# Nanobody mutations against a mobile element protein

The target is a mobile element protein from Gammaproteobacteria.

Target sequence: MVSLRYREKFRRALYCLAVGEGDVRDRLRGAYNQIRLLRDDEVPQGIRLEWLSILEELTRHGALIQSGVILKDALNHTLSRMRNKTARKIAERIYRIAIDLQ

Starting nanobody, numbered sequentially along the chain: QVQLVESGGGLVQAGGSLRLSCAASRRTDSIKEMAWFRQAPGKEREFVAKIFWVTGSTTYGDSVKGRFTISRDKGKNTVYLQMDSLKPEDTAVYYCAAGTYFGGIMYAQFVDYWGQGTQVTVSS

This is the structural model for those sequences.
Amino acid sequence: MVSLRYREKFRRALYCLAVGEGDVRDRLRGAYNQIRLLRDDEVPQGIRLEWLSILEELTRHGALIQSGVILKDALNHTLSRMRNKTARKIAERIYRIAIDLQ
Amino acid sequence: QVQLVESGGGLVQAGGSLRLSCAASRRTDSIKEMAWFRQAPGKEREFVAKIFWVTGSTTYGDSVKGRFTISRDKGKNTVYLQMDSLKPEDTAVYYCAAGTYFGGIMYAQFVDYWGQGTQVTVSS
């Protein structure tokens, strides 16, 4: 088991949420890009379902494609339709995972 | 390799119901979404419904909302499509689909695995 890698990715995600520029949706983009890099078997079973649930919620609307051209990837399409209140709740869920791993 | 095997297709009268099943040949954490598509003669393959594997969250094509229900049984590695209030326009080959990436499966070009298809015919 490579326990240090999943701790590193969540720590970097926490850093994006805490000190990243922009609003909560901008910071979520950075946090997502850190934690999506983990393989399922790298993430401890106790947090794996919550981690996958967060990734599913951040991609809920799928890519925006028009006339065969990708206008927005799934993350950006979903964030563009998301209210800041909802984004803050997702950021808090990522934060809680990251804190629990410390 | 994941193999997807559909079953449950057949002939049914308009207003009737069918339940399709799609079993995946192996468990894999890499599958993130599963979906159903359909293709009527002379038409392009059309998205019907999708389900996120972990949360069970669903999305439906406009033409089937309220009539079709997608569901999954994680223990059996199986996705289902309950089709109610069937219309002649629902006649098509129905394909099971699986994706290993989040948020792409609504588009055929991003499907990673396809089933062989099962025929559904709805008579007047």

All structures and binding effects here are predictions, not measurements, and may be mistaken.

## Valine 54 to tyrosine, tyrosine 107 to arginine

Q: The binder's Val54 (CDR2) rests on target Leu52 and Glu56, while Tyr107 (CDR3) lies against target Ile65 and hydrogen-bonds to Ala63's backbone. What happens when both change?

A: Predicted binding is sharply reduced, and the model cannot place the binder reliably. Crowding at 54 or lost aromatic packing at 107 could be responsible.

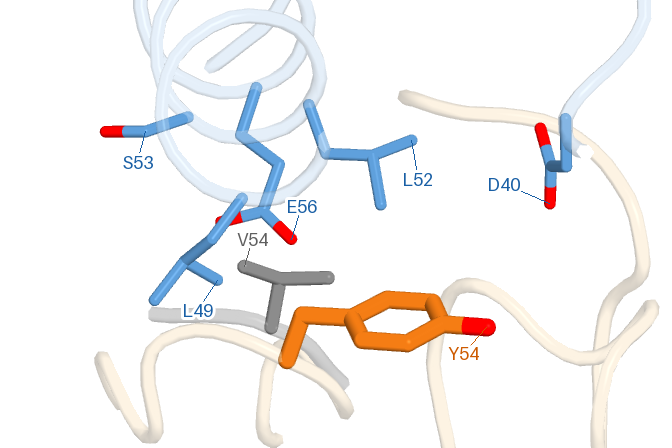
Valine 54 to tyrosine near target Leu52 and Glu56, with the old side chain gray, the new one orange and target residues blue. These views use one predicted model apiece and draw its polar contacts as dashes; the text follows the consensus of the predictions, so the two can differ.

## Glycine 56 to arginine

Q: Gly56 in the binder's CDR2 makes no consistent target contact. What does arginine do here?

A: Predicted binding is improved, and this becomes the incumbent. Arg56 only grazes target Glu56, and binder Phe110 loses contact with target Ile70, so the contacts leave the gain unexplained.

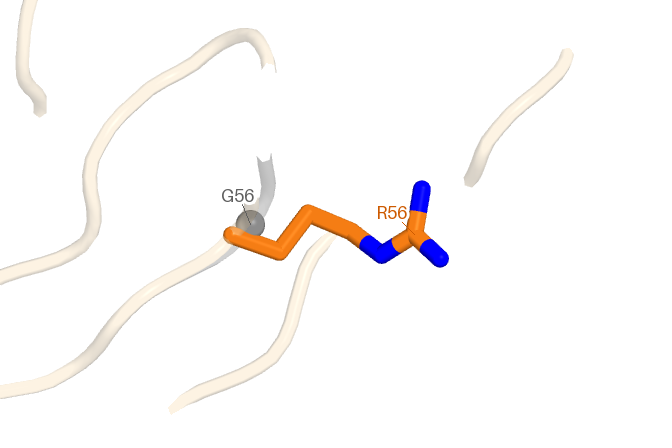
Glycine 56 to arginine, with no target residue near enough to draw.

## Phenylalanine 102 to tyrosine

Q: Phe102 in CDR3 sits against a target helix at Leu55, Glu56 and Thr59. How does an added hydroxyl fare?

A: It is computed to be strongly unfavorable. Tyrosine touches the same residues, but the site may accommodate a polar tip poorly.

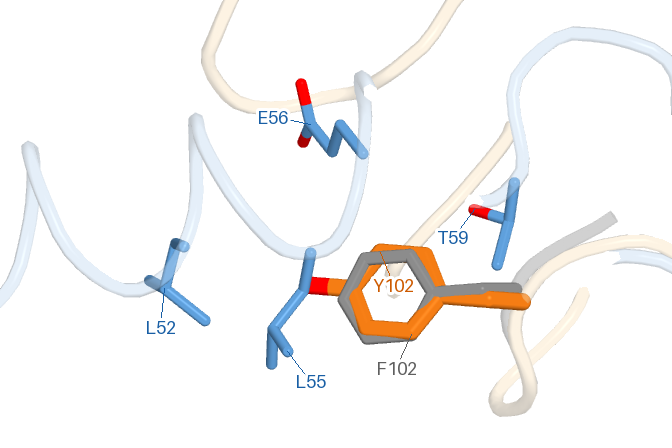
Phenylalanine 102 to tyrosine beside target Leu55, Glu56 and Thr59.

## Valine 54 to isoleucine, tyrosine 107 to aspartate

Q: In the incumbent, Val54 meets target Leu49, Leu52 and Glu56, and Tyr107 meets target Ala63 and Ile65. What follows from this pair?

A: The variant is a much poorer predicted binder. Ile54 keeps valine's contacts and Phe110 regains target Ile70, but Asp107 loses the Ala63 hydrogen bond. A charge beside hydrophobic Ile65 may be costly, though neither mutation is isolated.

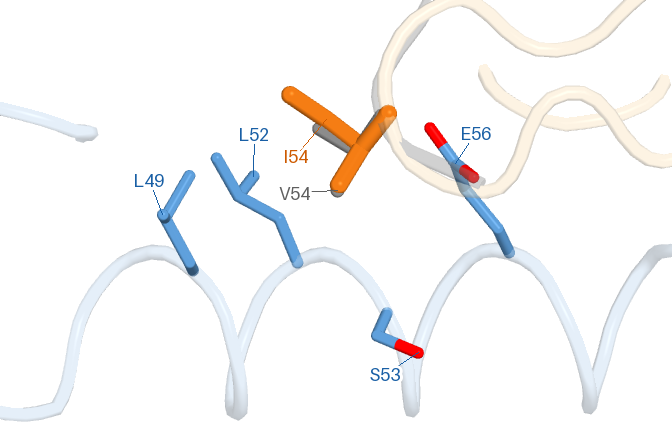
Valine 54 to isoleucine near target Leu49, Leu52 and Glu56.

## Tyrosine 107 to tryptophan

Q: What if Tyr107, which contacts target Ile65 and Ala63's backbone, becomes a larger aromatic?

A: Predicted binding is essentially unchanged, and the incumbent stays. Tryptophan covers Ile65 without the hydrogen bond, suggesting that a broad ring is enough.

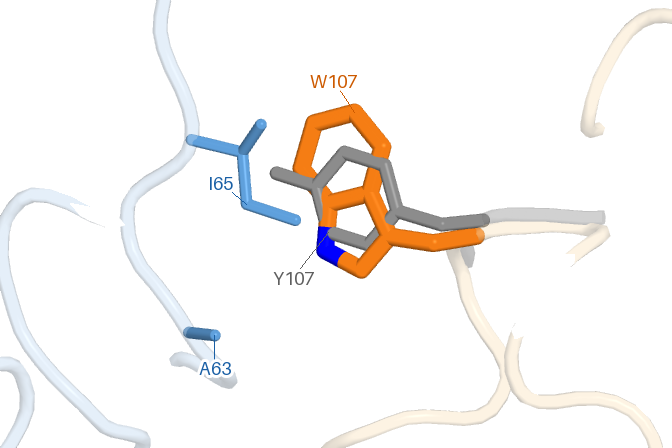
Tyrosine 107 to tryptophan beside target Ala63 and Ile65.

## Threonine 55 to serine

Q: The binder's Thr55 (CDR2) leans on target Ser53 and Glu56, hydrogen-bonding to Glu56 through backbone and side chain. Does its methyl group matter?

A: The predicted effect is neutral, so threonine remains. Serine gives up the packing but retains the hydrogen bonds, which probably matter more.

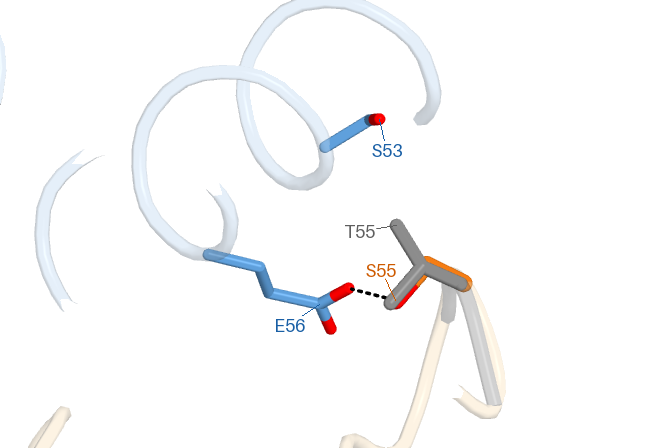
Threonine 55 to serine beside target Ser53 and Glu56.

## Phenylalanine 52 to serine, valine 54 to threonine

Q: The binder's Phe52 (CDR2) lies against target Glu56 and Arg60, and Val54 against Leu49, Leu52 and Glu56. How do small polar replacements perform?

A: The predicted effect is strongly negative, with no dependable bound arrangement. Both mutations remove hydrophobic surface, a plausible shared cause.

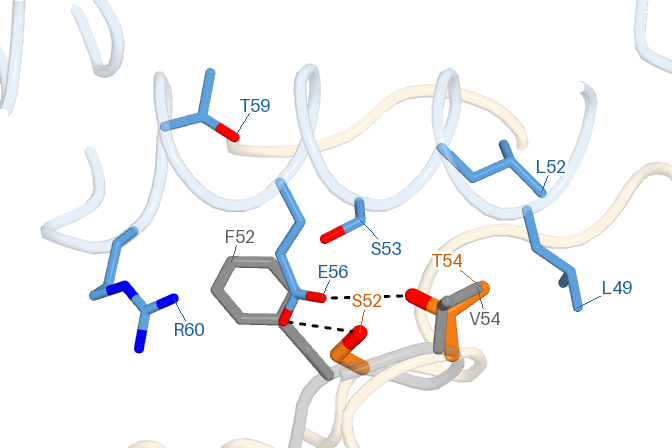
Phenylalanine 52 to serine and valine 54 to threonine near target Leu49, Leu52, Glu56 and Arg60.

## Phenylalanine 102 to methionine

Q: How does a flexible hydrophobic chain compare with Phe102's ring against target Leu55, Glu56 and Thr59?

A: Predicted binding is greatly reduced, and the binder's position becomes uncertain. Hydrophobicity alone seems insufficient without the ring's shape.

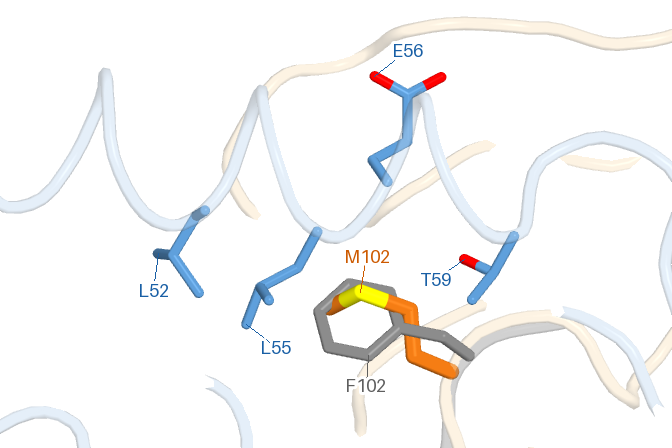
Phenylalanine 102 to methionine near target Leu55, Glu56 and Thr59.

## Phenylalanine 102 to valine, phenylalanine 110 to asparagine

Q: Phe102 contacts target Leu55, Glu56 and Thr59, and Phe110, also in CDR3, contacts target Ile65. What happens without both rings?

A: This is a far poorer predicted binder, with no convincing placement. Lost packing at either site could account for it.

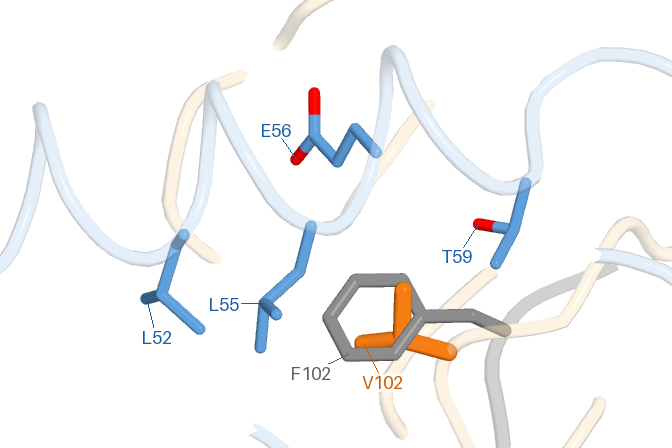
Phenylalanine 102 to valine near target Leu55, Glu56 and Thr59.

## Aspartate 29 to proline, tryptophan 53 to lysine

Q: The binder's Asp29 (CDR1) brushes target Asp40, and Trp53 (CDR2) brushes target Glu56. What does replacing them do?

A: Predicted binding is about the same, and neither mutation is kept. Pro29 settles against Asp40, Lys53's backbone hydrogen-bonds to Glu56, and Val54 reaches target Ser53. Extra contacts need not bring a gain.

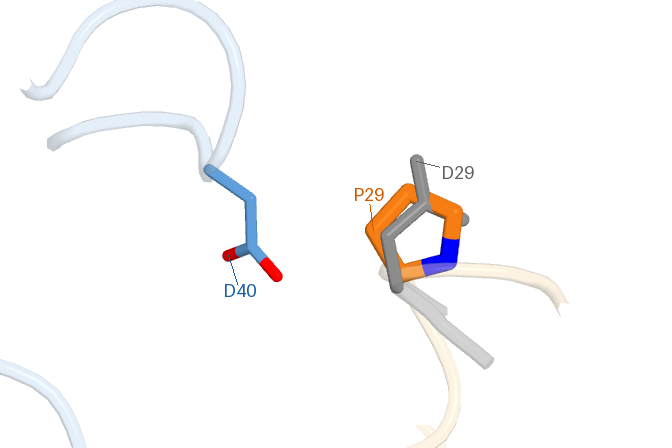
Aspartate 29 to proline beside target Asp40.

## Phenylalanine 102 to valine

Q: What does valine alone do in place of Phe102, against target Leu55, Glu56 and Thr59?

A: It is computed to be highly unfavorable, again without a reliable complex. Valine is probably too short to fill the site, and it suffices for a large loss even with Phe110 intact.

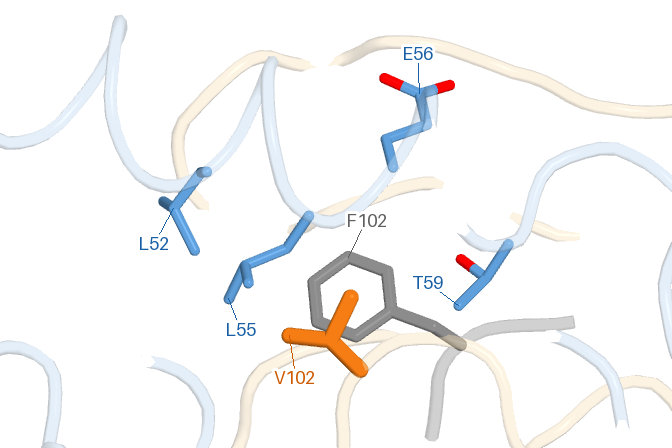
Phenylalanine 102 to valine near target Leu55, Glu56 and Thr59.

## Phenylalanine 52 to aspartate

Q: The binder's Phe52 touches target Glu56 and Arg60. How does a negative charge fare between them?

A: Predicted binding is steeply reduced, and no trustworthy placement emerges. Aspartate could in principle pair with Arg60, but it likely sacrifices packing and repels Glu56.

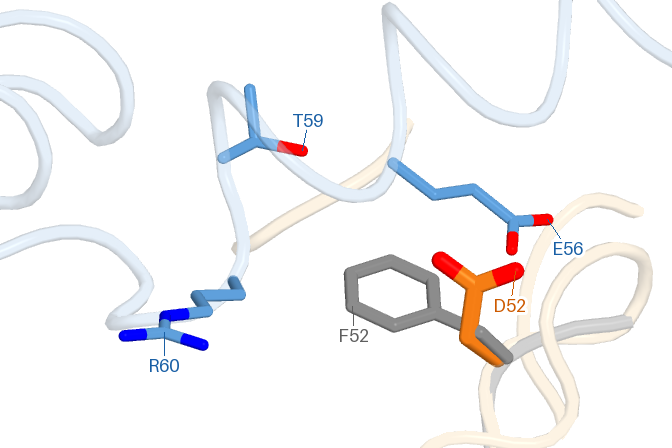
Phenylalanine 52 to aspartate, overlaid on the earlier design's pose, near target Glu56, Thr59 and Arg60.

## Arginine 56 to threonine

Q: The binder's Arg56 just skims target Glu56. What happens without its charge?

A: The predicted effect is negligible, and arginine stays. Threonine skims Glu56 too, so the earlier gain may reflect replacing flexible glycine more than adding charge.

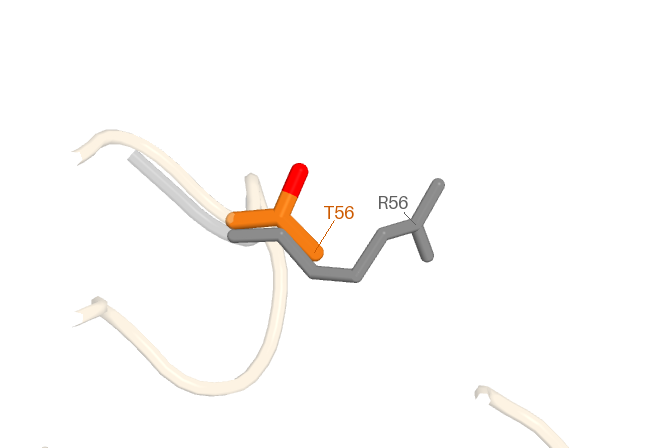
Arginine 56 to threonine, with no target residue close enough to show.

## Lysine 32 to arginine

Q: Lys32 in CDR1 forms a salt bridge with target Asp40. How does the other positive side chain compare?

A: This is a better predicted binder and becomes the incumbent. The bridge persists, Trp53's backbone gains a hydrogen bond to target Glu56, and Phe110 regains target Ile70. Arginine's broader charged group may seat the binder more snugly.

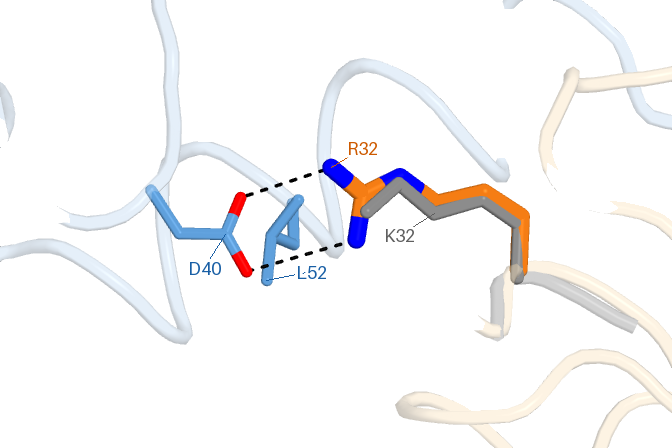
Lysine 32 to arginine near target Asp40 and Leu52.

## Phenylalanine 52 to leucine

Q: Does the binder's Phe52 need to be aromatic against target Glu56 and Arg60?

A: Predicted binding is effectively unchanged with leucine, so the incumbent stands. Both contacts survive, binder Lys50 hydrogen-bonds to Arg60's backbone, and Val54 meets target Ser53. Hydrophobic bulk appears sufficient here.

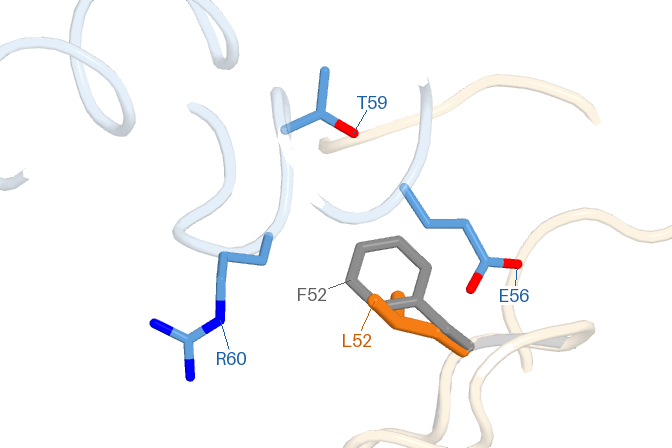
Phenylalanine 52 to leucine beside target Glu56, Thr59 and Arg60.

## Glutamate 33 to serine, threonine 55 to serine

Q: The binder's Glu33 (CDR1) has no regular target contact, while Thr55 touches target Ser53 and hydrogen-bonds to Glu56. What do two serines do?

A: The predicted effect is strongly negative. Ser55 keeps its hydrogen bonds and Lys50 gains one to target Arg60, but Trp53 loses its bond to Glu56. Because Ser55 alone is neutral in an earlier step, suspicion falls on losing Glu33, which may support the binder's loops. Ser33 makes no lasting target contact either.

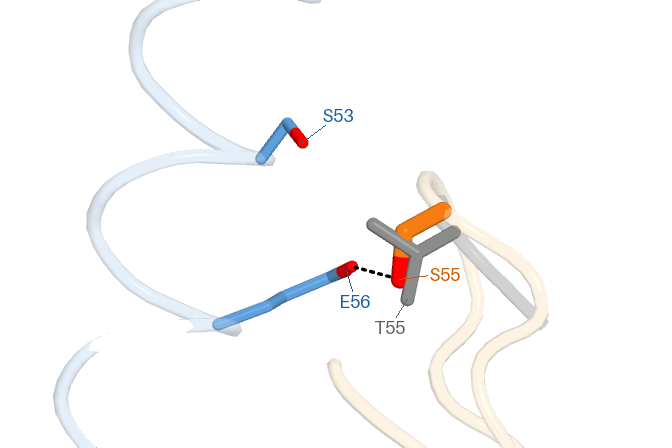
Threonine 55 to serine beside target Ser53 and Glu56.

## Phenylalanine 52 to tyrosine, phenylalanine 110 to valine

Q: The binder's Phe52 meets target Glu56 and Arg60, and Phe110 meets target Ile65 and Ile70. What comes of changing both?

A: Predicted binding is heavily reduced. Tyr52 keeps its packing and adds hydrogen bonds to target Thr59, but Val110 loses both isoleucines and Trp53 loses its Glu56 bond. The missing ring at 110 is a plausible but unseparated cause.

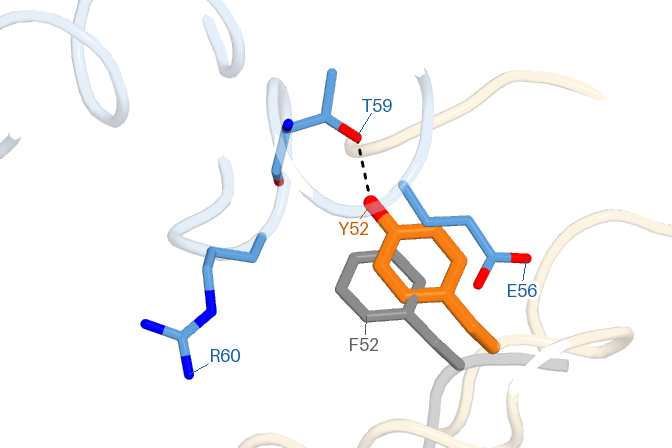
Phenylalanine 52 to tyrosine beside target Glu56, Thr59 and Arg60.

## Glycine 99 to asparagine, glycine 104 to leucine

Q: Neither of these CDR3 glycines contacts the target consistently. What does giving them side chains do?

A: The pair is computed to be favorable and becomes the incumbent. Leu104 lightly touches target Ala63 and Ile65, Asn99 makes no stable contact, and Phe110 loses target Ile70. A stiffer loop may help, but neither mutation can be credited individually.

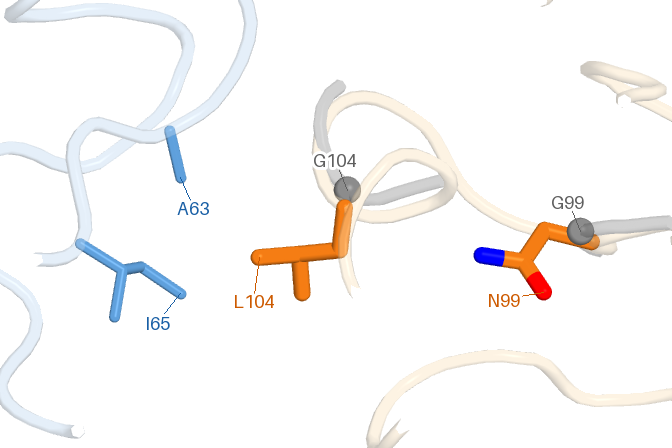
Glycine 99 to asparagine and glycine 104 to leucine, with target Ala63 and Ile65.

## The resulting design

The best design carries arginines at 32 and 56, Asn99 and Leu104. It is a far better predicted binder than the start, with a confidently modelled interface.

Final sequence: QVQLVESGGGLVQAGGSLRLSCAASRRTDSIREMAWFRQAPGKEREFVAKIFWVTRSTTYGDSVKGRFTISRDKGKNTVYLQMDSLKPEDTAVYYCAANTYFGLIMYAQFVDYWGQGTQVTVSS

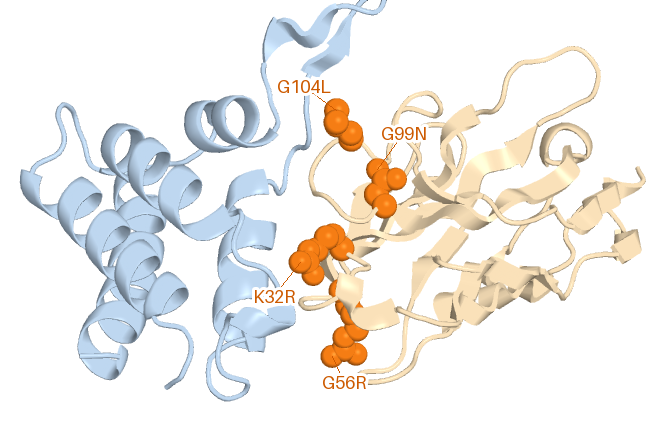
The final complex, with the target pale blue, the binder pale orange and side chains that differ from the start as orange spheres.

## What this target wants from a binder

The predictions favor a binder that grips the target helix around Glu56. Phenylalanine at binder position 102 is the strictest preference, with tyrosine, methionine and valine all strongly disfavored. Position 52 accepts phenylalanine or leucine but not aspartate, and 55 accepts threonine or serine to hydrogen-bond with Glu56. Val54, against target Leu49 and Leu52, is safest retained, although it is only varied in pairs.

Around target Ala63 and Ile65, the modelled interface uses Gly103's backbone hydrogen bond, tyrosine or tryptophan at 107, and Phe110, also only varied in pairs. Opposite target Asp40, arginine at 32 is preferred to lysine and, in the final design, also rests on target Leu52.

At the margins, the predictions favor replacing Gly56, and Gly99 and Gly104 together. They caution against shrinking or charging the hydrophobic contact residues, and against assuming that a residue without target contacts, such as Glu33, is free to change.